Target, the ParE toxin of a type II toxin-antitoxin system (parDE) from Weeksellaceae: MFEIIWENQASEEFLEILEYWNNHNGSNSYSRKLFVEIKEAEELLEKNPEAGSETNFKKVKRLIILDNFSLFYTVSKKENYIYILSIWDNRRNPNLLNFK

Starting design, an 81-residue minibinder: MKEELINKIIDKIIKIVKKLPNDNEEPIKEVIDVIKEKKEKEDKEEIINFLEELKEKFEEGGNSALVIVLEAVIFLLRQAD

In silico complex, binder last:
């Protein structure tokens, strides 16, 4: 079974997305849906690491979450790890997407 | 790596707590001090237990926006093991 490892960038992006929607909308219903979808995505990837689509970034795959977000990840079969690299709002300028 | 992530999560919690209404200023300072002390001990389970207690207080107070953020922080802390 693969282990999910959240990189610092992805963790910060997740918290920022939740904080933004909570402050902006005055309700957390969308944020709760996103959180549920993240948990379901982790369960899917633990069972099927190849579930995501290929991307233009070398060795990086992506899952679509809630129609508007992409979960970018990479698989290390040698270590049995899945690294969560970024959670990206697909409505943003794609030129700003970067994995450090 | 794990220590770096924990530090960034704690900093985010502090930033969020500071956005709470100022009529809670003294309790907020105590919460921040407790978080910093538990960070110094590097005891992840104590931090998680504290965050669970804090979450329950905000649930009772009806601050559901902060509750979901605290749930996410706890989730990420458990993943860091």
């Amino acid at each position: 079974m693969f282990e999910i490892i959240w990189e610092n960038q992805a963790s910060e992006e997740f918290l920022e997305i939740l904080e933004y929607w909570n402050n902006h909308n005055g309700s957390n219903s969308y944020s709760r849906k996103l959180f549920v979808e993240i948990k379901e995505a982790e369960e899917l990837l633990e069972k099927n690491p190849e579930a995501g689509s290929e991307t233009n970034f070398k060795k990086v795959k992506r899952l679509i979450i809630l129609d508007n977000f992409s979960l970018f990840y990479t698989v290390s079969k040698k270590e049995n790890y899945i690294y969560i690299l970024s959670i990206w709002d697909n409505r943003r300028n794609p030129n700003l997407l970067n994995f450090k | 790596m794990k220590e770096e992530l924990i530090n960034k999560i704690i900093d985010k919690i502090i930033k969020i707590v500071k956005k709470l209404p100022n009529d809670n200023e003294e309790p907020i300072k105590e919460v921040i001090d407790v978080i910093k002390e538990k960070k110094e001990k590097e005891d992840k389970e104590e931090i998680i237990n504290f965050l669970e207690e804090l979450k329950e207080k905000f649930e009772e107070g009806g601050n559901s926006a902060l509750v979901i953020v605290l749930e996410a922080v706890i989730f990420l802390l458990r993943q860091a093991d």

The site lay mostly on target helices, from Asn8 to Glu42, bordered by strand residues including Ile5, Trp6, Tyr81 and Tyr83. It offered both hydrophobic and charged side chains. All structures and outcomes here were computed from models, and none was measured.

Every mutation was made in the binder, and each trial was compared with the reference, the best design up to then. The first reference was the starting design, which had no reliable placement on the target.

## Trial 1: positions 73 and 76

Valine 73 to phenylalanine and leucine 76 to phenylalanine came out behind in the prediction. Both enlarged side chains on binder helix 4. Neither design docked convincingly, so contacts could not explain the difference, and the reference stayed.

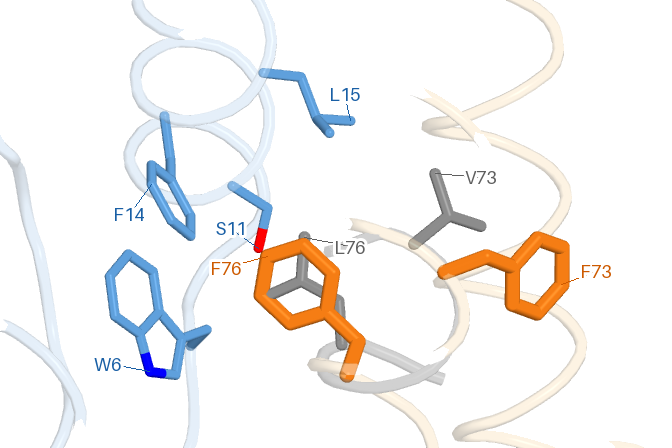
Phenylalanines at binder positions 73 and 76 with target Trp6, Ser11, Phe14 and Leu15; in close-ups, old side chains are gray, new ones orange and target residues blue. These views use one predicted model apiece and draw its polar contacts as dashes; only those that persist from model to model count as bonds in the text.

## Trial 2: positions 16 and 75

Isoleucine 16 to arginine and phenylalanine 75 to arginine gave a predicted loss. Charges replaced hydrophobic groups on helices 1 and 4, but the binding geometry remained too uncertain to interpret. Both were dropped.

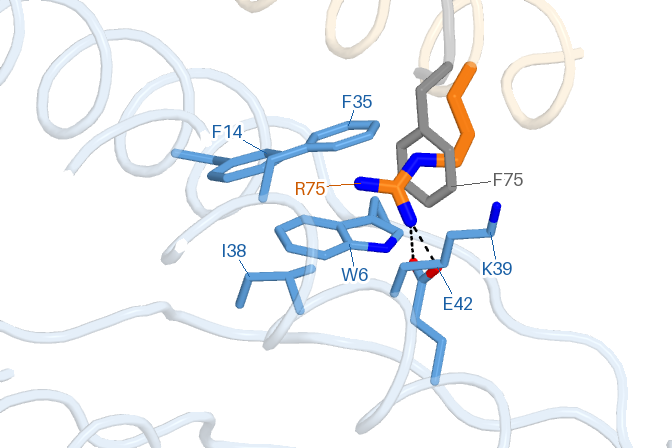
Phenylalanine 75 to arginine, with target Trp6, Phe14, Phe35 and Ile38.

## Trial 3: positions 5, 8, 64 and 76

Leucine 5 to lysine, lysine 8 to arginine, serine 64 to glutamate and leucine 76 to alanine were together predicted to weaken binding. With the placement still unresolved, no cause could be assigned, and the starting design remained the reference.

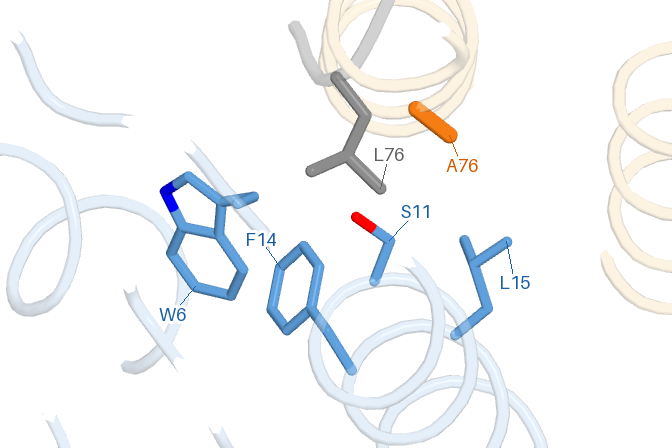
Leucine 76 to alanine, with target Trp6, Ser11, Phe14 and Leu15.

## Trial 4: positions 8 and 79

With lysine 8 to arginine and glutamine 79 to arginine, the modelled interface improved. The binder now took up a defined position. Arg8, on helix 1, formed a salt bridge with target Glu12. Arg79, on helix 4, paired with target Glu42 and lay against target Trp6, to which it also made a backbone-to-backbone hydrogen bond. Long cationic side chains plausibly suited these acidic spots, and both were kept.

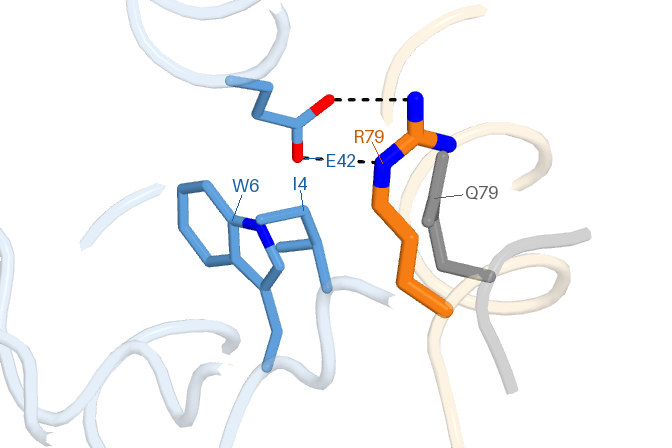
Glutamine 79 to arginine, with target Ile4, Trp6 and Glu42.

## Trial 5: positions 64 and 81

Serine 64 to glutamate and aspartate 81 to leucine came out ahead in the prediction. On helix 4, Ser64 had made a backbone hydrogen bond with target Asn28; Glu64 rested against that residue and formed a salt bridge with target Arg32. At the binder's C terminus, Asp81 had only grazed target Ile5 and Tyr81, whereas leucine packed against both. Each new side chain appeared to match its surroundings, one charged and one hydrophobic, and the pair entered the reference.

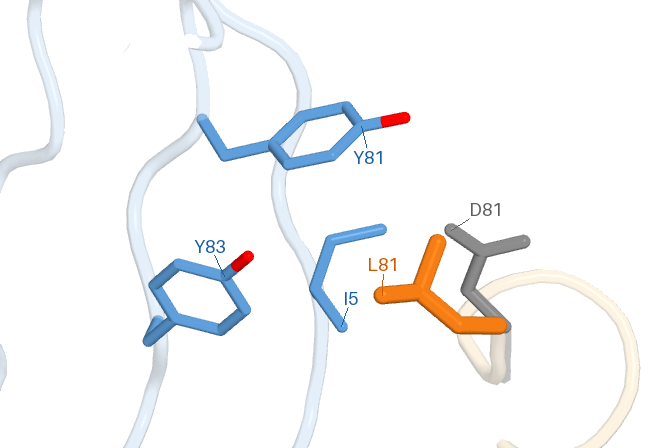
Aspartate 81 to leucine, with target Ile5, Tyr81 and Tyr83.

## Trial 6: positions 12, 71, 75 and 81

Lysine 12 to glutamine, glutamate 71 to alanine, phenylalanine 75 to valine and leucine 81 to alanine were predicted to destabilize the complex. Binder Phe75 had nestled among target Trp6, Phe14, Phe35, Ile38, Lys39 and Glu42; valine reached only Phe35. Binder positions 12 and 71 lost their salt bridges to target Glu16 and Arg32, and Ala81 scarcely reached target Ile5. New contacts elsewhere, including binder Arg79 with target Glu46, apparently did not compensate. The set was discarded.

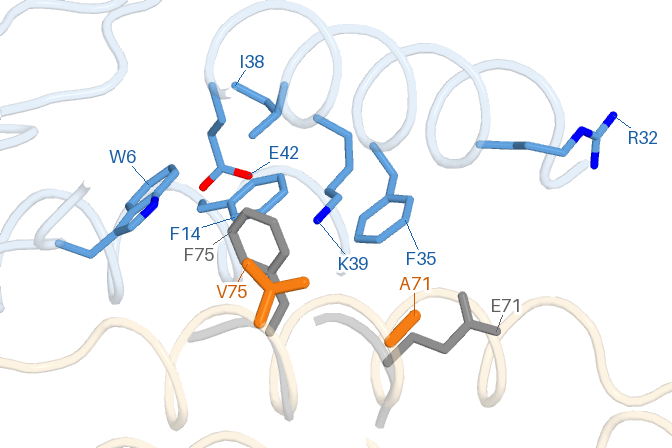
Phenylalanine 75 to valine and glutamate 71 to alanine, with target Trp6, Phe14, Arg32 and Phe35.

## Trial 7: positions 8, 16, 68 and 72

Arginine 8 to tyrosine, isoleucine 16 to methionine, isoleucine 68 to leucine and alanine 72 to glutamate produced a large predicted loss. The binder no longer settled reliably on the target. Ala72 had sat against target Phe14 and Phe35, probably a poor place for a larger, charged group, and tyrosine could not replace the salt bridge from binder Arg8 to target Glu12. No cause was isolated, and none of the mutations was kept.

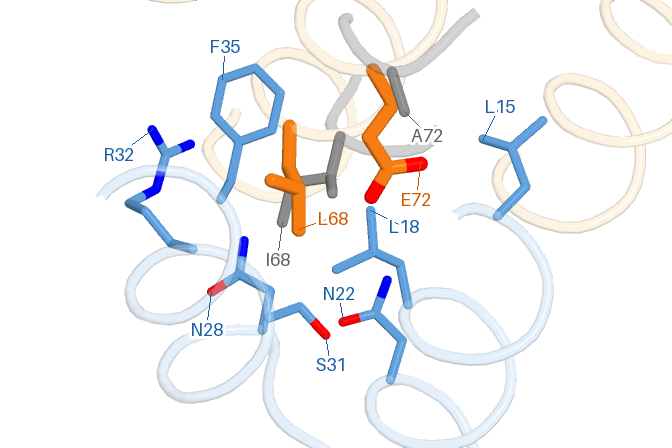
Isoleucine 68 to leucine and alanine 72 to glutamate, with target Leu18, Arg32 and Phe35.

## Trial 8: positions 31 and 65

Valine 31 to threonine and alanine 65 to glycine yielded a predicted gain. Position 31, on helix 2, stayed clear of the target. On helix 4, Gly65 retained alanine's backbone hydrogen bond to target Asn22 but gave up its packing there. The contacts did not explain the gain. Both mutations were carried forward.

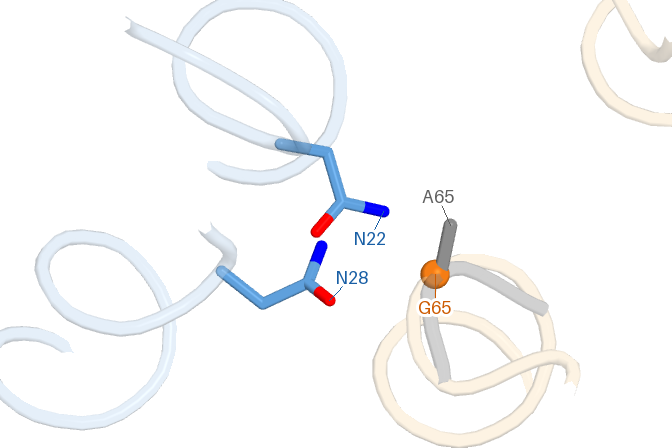
Alanine 65 to glycine, with target Asn22 and Asn28.

## Trial 9: positions 19 and 76

After lysine 19 to arginine and leucine 76 to alanine, the modelled interface deteriorated. Binder Leu76 had packed against target Trp6, Ser11, Phe14 and Leu15, while alanine just brushed Ser11, probably leaving a hydrophobic patch underfilled. Binder Arg19 lost lysine's salt bridge to target Glu19, although binder Lys12 switched to that partner from target Glu16. The reference was unchanged.

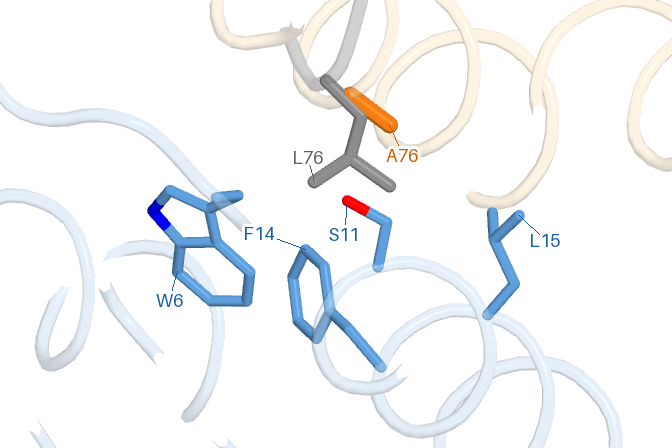
Leucine 76 to alanine, with target Trp6, Ser11, Phe14 and Leu15.

## Trial 10: positions 3, 5, 24 and 70

Glutamate 3 to lysine, leucine 5 to lysine, asparagine 24 to threonine and leucine 70 to alanine were predicted to strengthen binding. Only position 5 met the target. Leucine had skimmed target Asn8; lysine packed against it and hydrogen-bonded to the backbone of target Trp6, suggesting that a polar tip suited this edge. Binder Lys12 also moved from target Glu16 to Glu19. All four joined the reference.

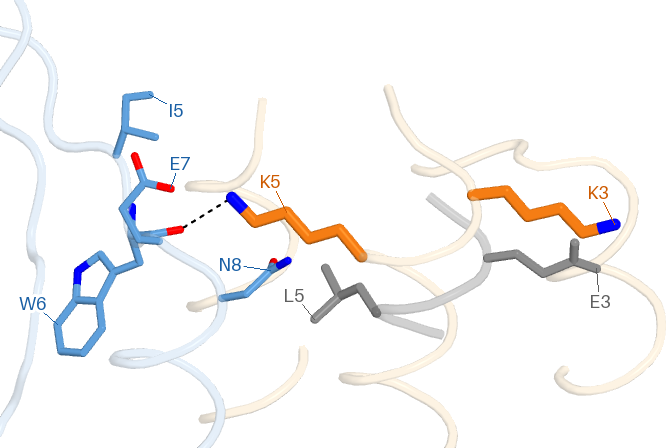
Leucine 5 to lysine and glutamate 3 to lysine, with target Ile5, Trp6, Glu7 and Asn8.

## Trial 11: positions 20 and 59

Leucine 20 to aspartate and glutamate 59 to alanine left the prediction essentially level. Neither the loop position 20 nor the helix 3 position 59 made lasting contact with the target. Elsewhere, binder Lys12 returned to target Glu16, and binder Arg79 lost its backbone hydrogen bond. The reference stood.

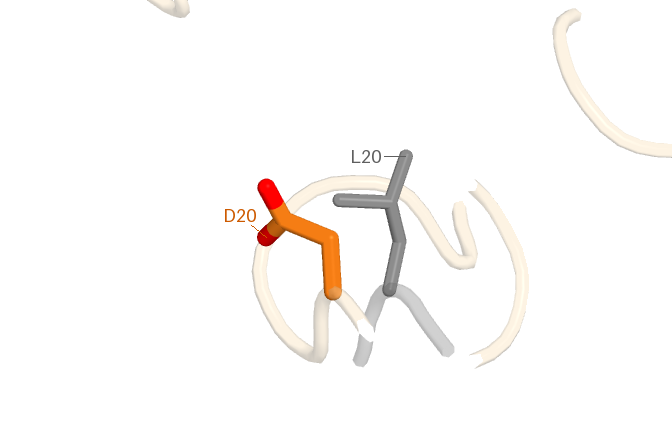
Leucine 20 to aspartate, with no target residue near enough to draw.

## Trial 12: positions 9 and 76

Isoleucine 9 to leucine and leucine 76 to glutamate came out far behind in the prediction. Position 9 only skirted target Leu15 in either form. Binder Glu76 hydrogen-bonded to target Ser11 but abandoned Trp6, Phe14 and Leu15, and binder Phe75 also lost hold of Trp6. One hydrogen bond probably could not pay for a charge in this hydrophobic patch. Neither mutation was retained.

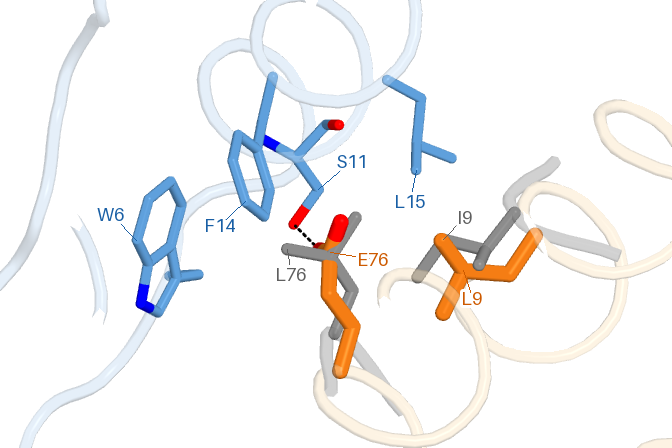
Leucine 76 to glutamate and isoleucine 9 to leucine, with target Trp6, Ser11, Phe14 and Leu15.

## Trial 13: positions 8, 64, 68 and 75

Arginine 8 to valine, glutamate 64 to leucine, isoleucine 68 to glutamine and phenylalanine 75 to valine were predicted to destabilize the complex severely. No dependable docking remained. The set removed the charges that had paired with target Glu12 and Arg32, put a polar group where binder Ile68 had met target Leu18, and shrank the aromatic anchor at 75. Any of these might have contributed, and all were dropped.

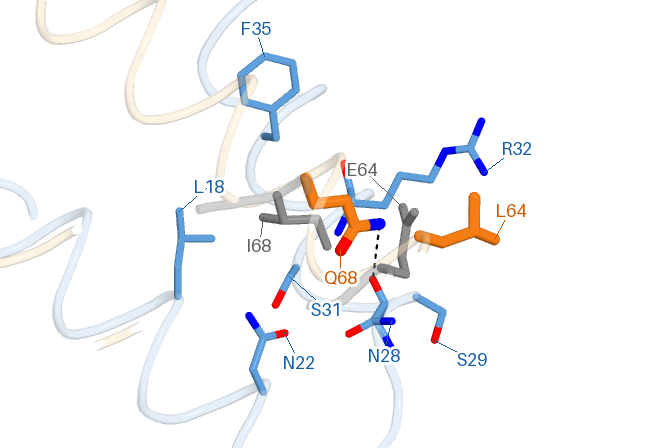
Isoleucine 68 to glutamine and glutamate 64 to leucine, with target Leu18, Asn28, Ser31 and Arg32.

## Trial 14: positions 9, 12, 16 and 75

With isoleucine 9 to glutamine, lysine 12 to methionine, isoleucine 16 to methionine and phenylalanine 75 to tryptophan, the modelled interface deteriorated sharply. Binder Trp75 touched the same target residues as phenylalanine. Nearby, however, binder Glu71 lost its packing against target Phe35 and binder Arg79 its backbone hydrogen bond, perhaps because the larger ring displaced helix 4. On helix 1, both methionines packed against target Leu15, but the salt bridge from position 12 to target Glu19 was gone. The reference held.

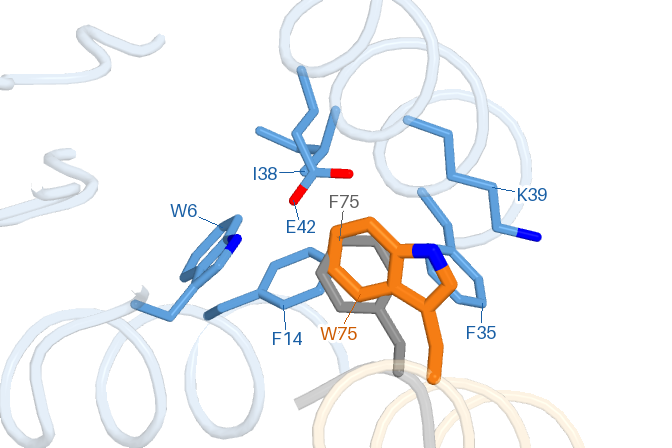
Phenylalanine 75 to tryptophan, with target Trp6, Phe14, Phe35 and Ile38.

## Trial 15: positions 57, 61, 69 and 80

Lysine 57 to leucine, glycine 61 to alanine, valine 69 to isoleucine and alanine 80 to valine were predicted to stabilize the complex. Val69, on helix 4, had made only glancing contact with target Leu15 and Asn22; the longer isoleucine packed against target Leu18 and Glu19. The other positions lay off the interface, though alanine in place of glycine may have steadied helix 3. All four were adopted.

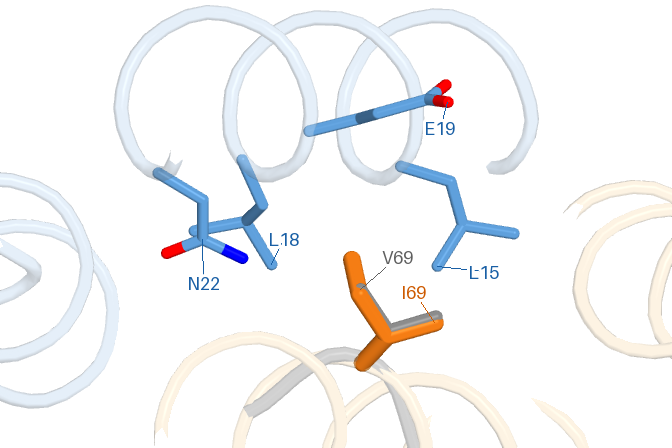
Valine 69 to isoleucine, with target Leu15, Leu18, Glu19 and Asn22.

## Trial 16: positions 12, 69, 71 and 79

Lysine 12 to arginine, isoleucine 69 to lysine, glutamate 71 to glutamine and arginine 79 to glutamate were predicted to weaken binding greatly. The binder's placement became uncertain. In the reference geometry, Glu79 would have faced the like-charged target Glu42, Lys69 would have brought a charge to target Leu18, and Gln71 could not have formed a salt bridge with target Arg32. These were plausible causes only, and the set was rejected.

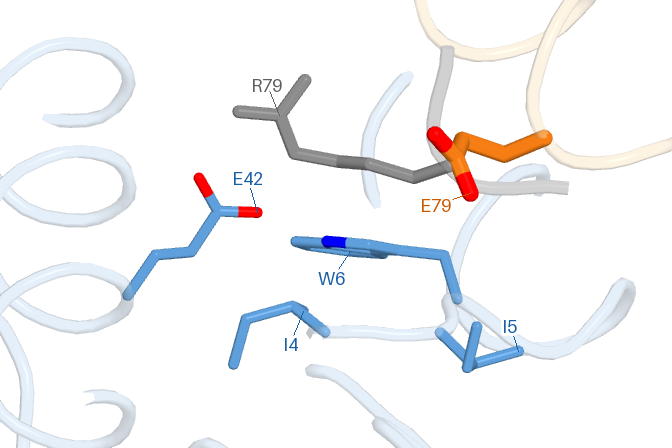
Arginine 79 to glutamate, with target Ile4, Ile5, Trp6 and Glu42.

## Trial 17: positions 10, 13, 32 and 59

Isoleucine 10 to leucine, isoleucine 13 to leucine, isoleucine 32 to valine and glutamate 59 to alanine brought a predicted gain. None of these residues engaged the target, although binder Lys5 gained a backbone hydrogen bond with target Asn8. Leucine favors helices more than isoleucine does, so helix 1 may have benefited, but the contacts explained little. This design became the reference.

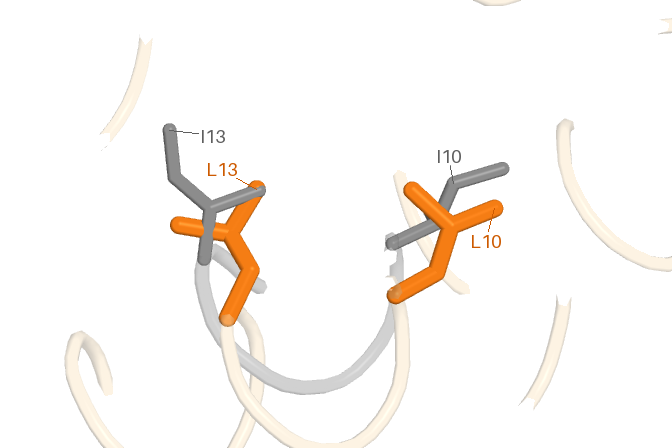
Isoleucines 10 and 13 to leucine, with no target residue within drawing range.

## Trial 18: positions 71, 76, 79 and 81

Glutamate 71 to arginine, leucine 76 to methionine, arginine 79 to serine and leucine 81 to lysine led to a steep predicted loss. Binder Arg71 forfeited the salt bridge to target Arg32 and sat near the like-charged target Lys39. Ser79 lost the pairing with target Glu42, and Lys81 left target Tyr81 and Tyr83 while gaining a salt bridge to target Glu3. Met76 preserved leucine's contacts, so the other three seemed likelier causes. None was kept.

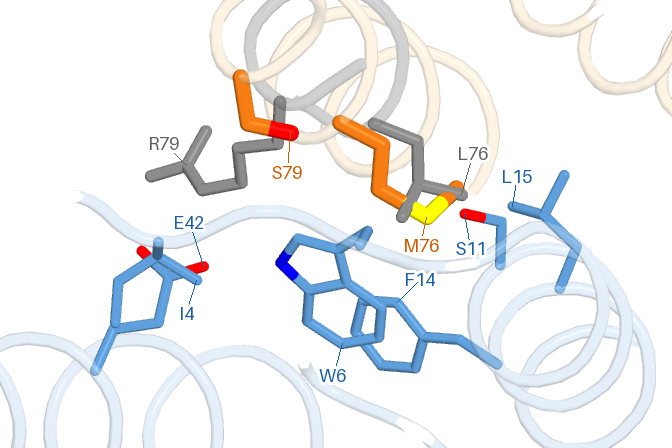
Leucine 76 to methionine and arginine 79 to serine, with target Trp6, Phe14, Leu15 and Glu42.

## Trial 19: positions 8, 16, 68 and 73

Arginine 8 to leucine, isoleucine 16 to asparagine, isoleucine 68 to leucine and valine 73 to phenylalanine fell far behind in the prediction. Binder Leu8 touched target Glu12 without arginine's salt bridge, and Asn16 traded packing against target Glu19 for a hydrogen bond. Binder Leu68 shifted from target Leu18 and Asn28 toward Phe35, while Phe73, like valine, met only target Leu15. Helix 1 lost further contacts at positions 5, 9 and 12, suggesting a looser fit. The reference was retained.

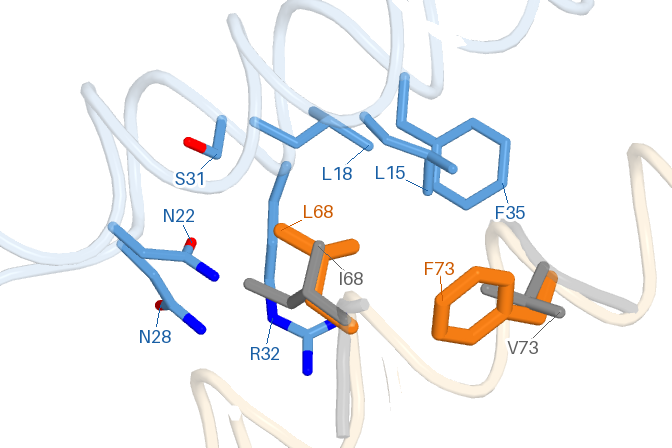
Isoleucine 68 to leucine and valine 73 to phenylalanine, with target Leu15, Leu18, Arg32 and Phe35.

## The resulting design

The best design overall came from trial 17 and carried the mutations of trials 4, 5, 8, 10, 15 and 17. It came out far ahead of the start in the prediction, with a confidently modelled interface.

Final sequence: MKKEKINRILDKLIKIVKKLPNDTEEPIKETVDVIKEKKEKEDKEEIINFLEELKELFAEAGNEGLVIIAEAVIFLLRRVL

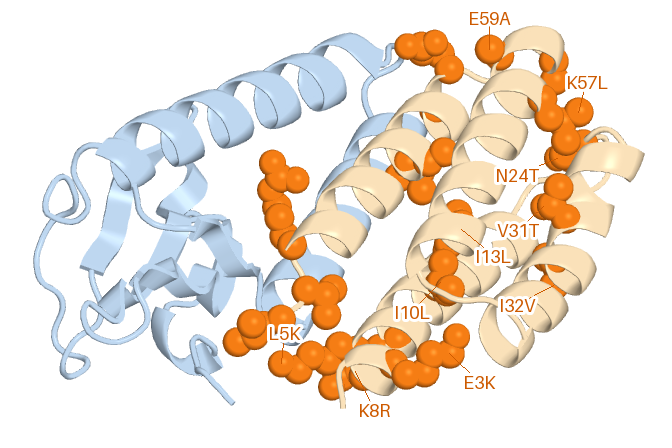
The whole final complex, with the target pale blue, the binder pale orange and side chains that differ from the start as orange spheres.

## What the predictions favored

The predictions favored a hydrophobic face on binder helix 4, although grouped mutations left individual preferences as inferences. Phe75 sat among target Trp6, Phe14, Phe35 and Ile38, with Leu76 beside it on target Trp6, Phe14 and Leu15. Ile68 and Ile69 covered target Leu18, the small Ala72 fitted against target Phe35, and the terminal Leu81 lay on target Ile5, Tyr81 and Tyr83.

Around this face, the models favored complementary charge. Binder Arg79 paired with target Glu42, and binder Glu64 and Glu71 with target Arg32. On helix 1, binder Lys5, Arg8, Lys12 and Lys19 met target Glu7, Glu12, Glu16 and Glu19, respectively.

The changes to avoid, judging by the designs predicted to bind less well, were shrinking or enlarging the side chains at binder positions 75 and 76, putting charges at 69, 72, 75 or 76, replacing Ile68, and removing or reversing the charges at 8, 71 and 79.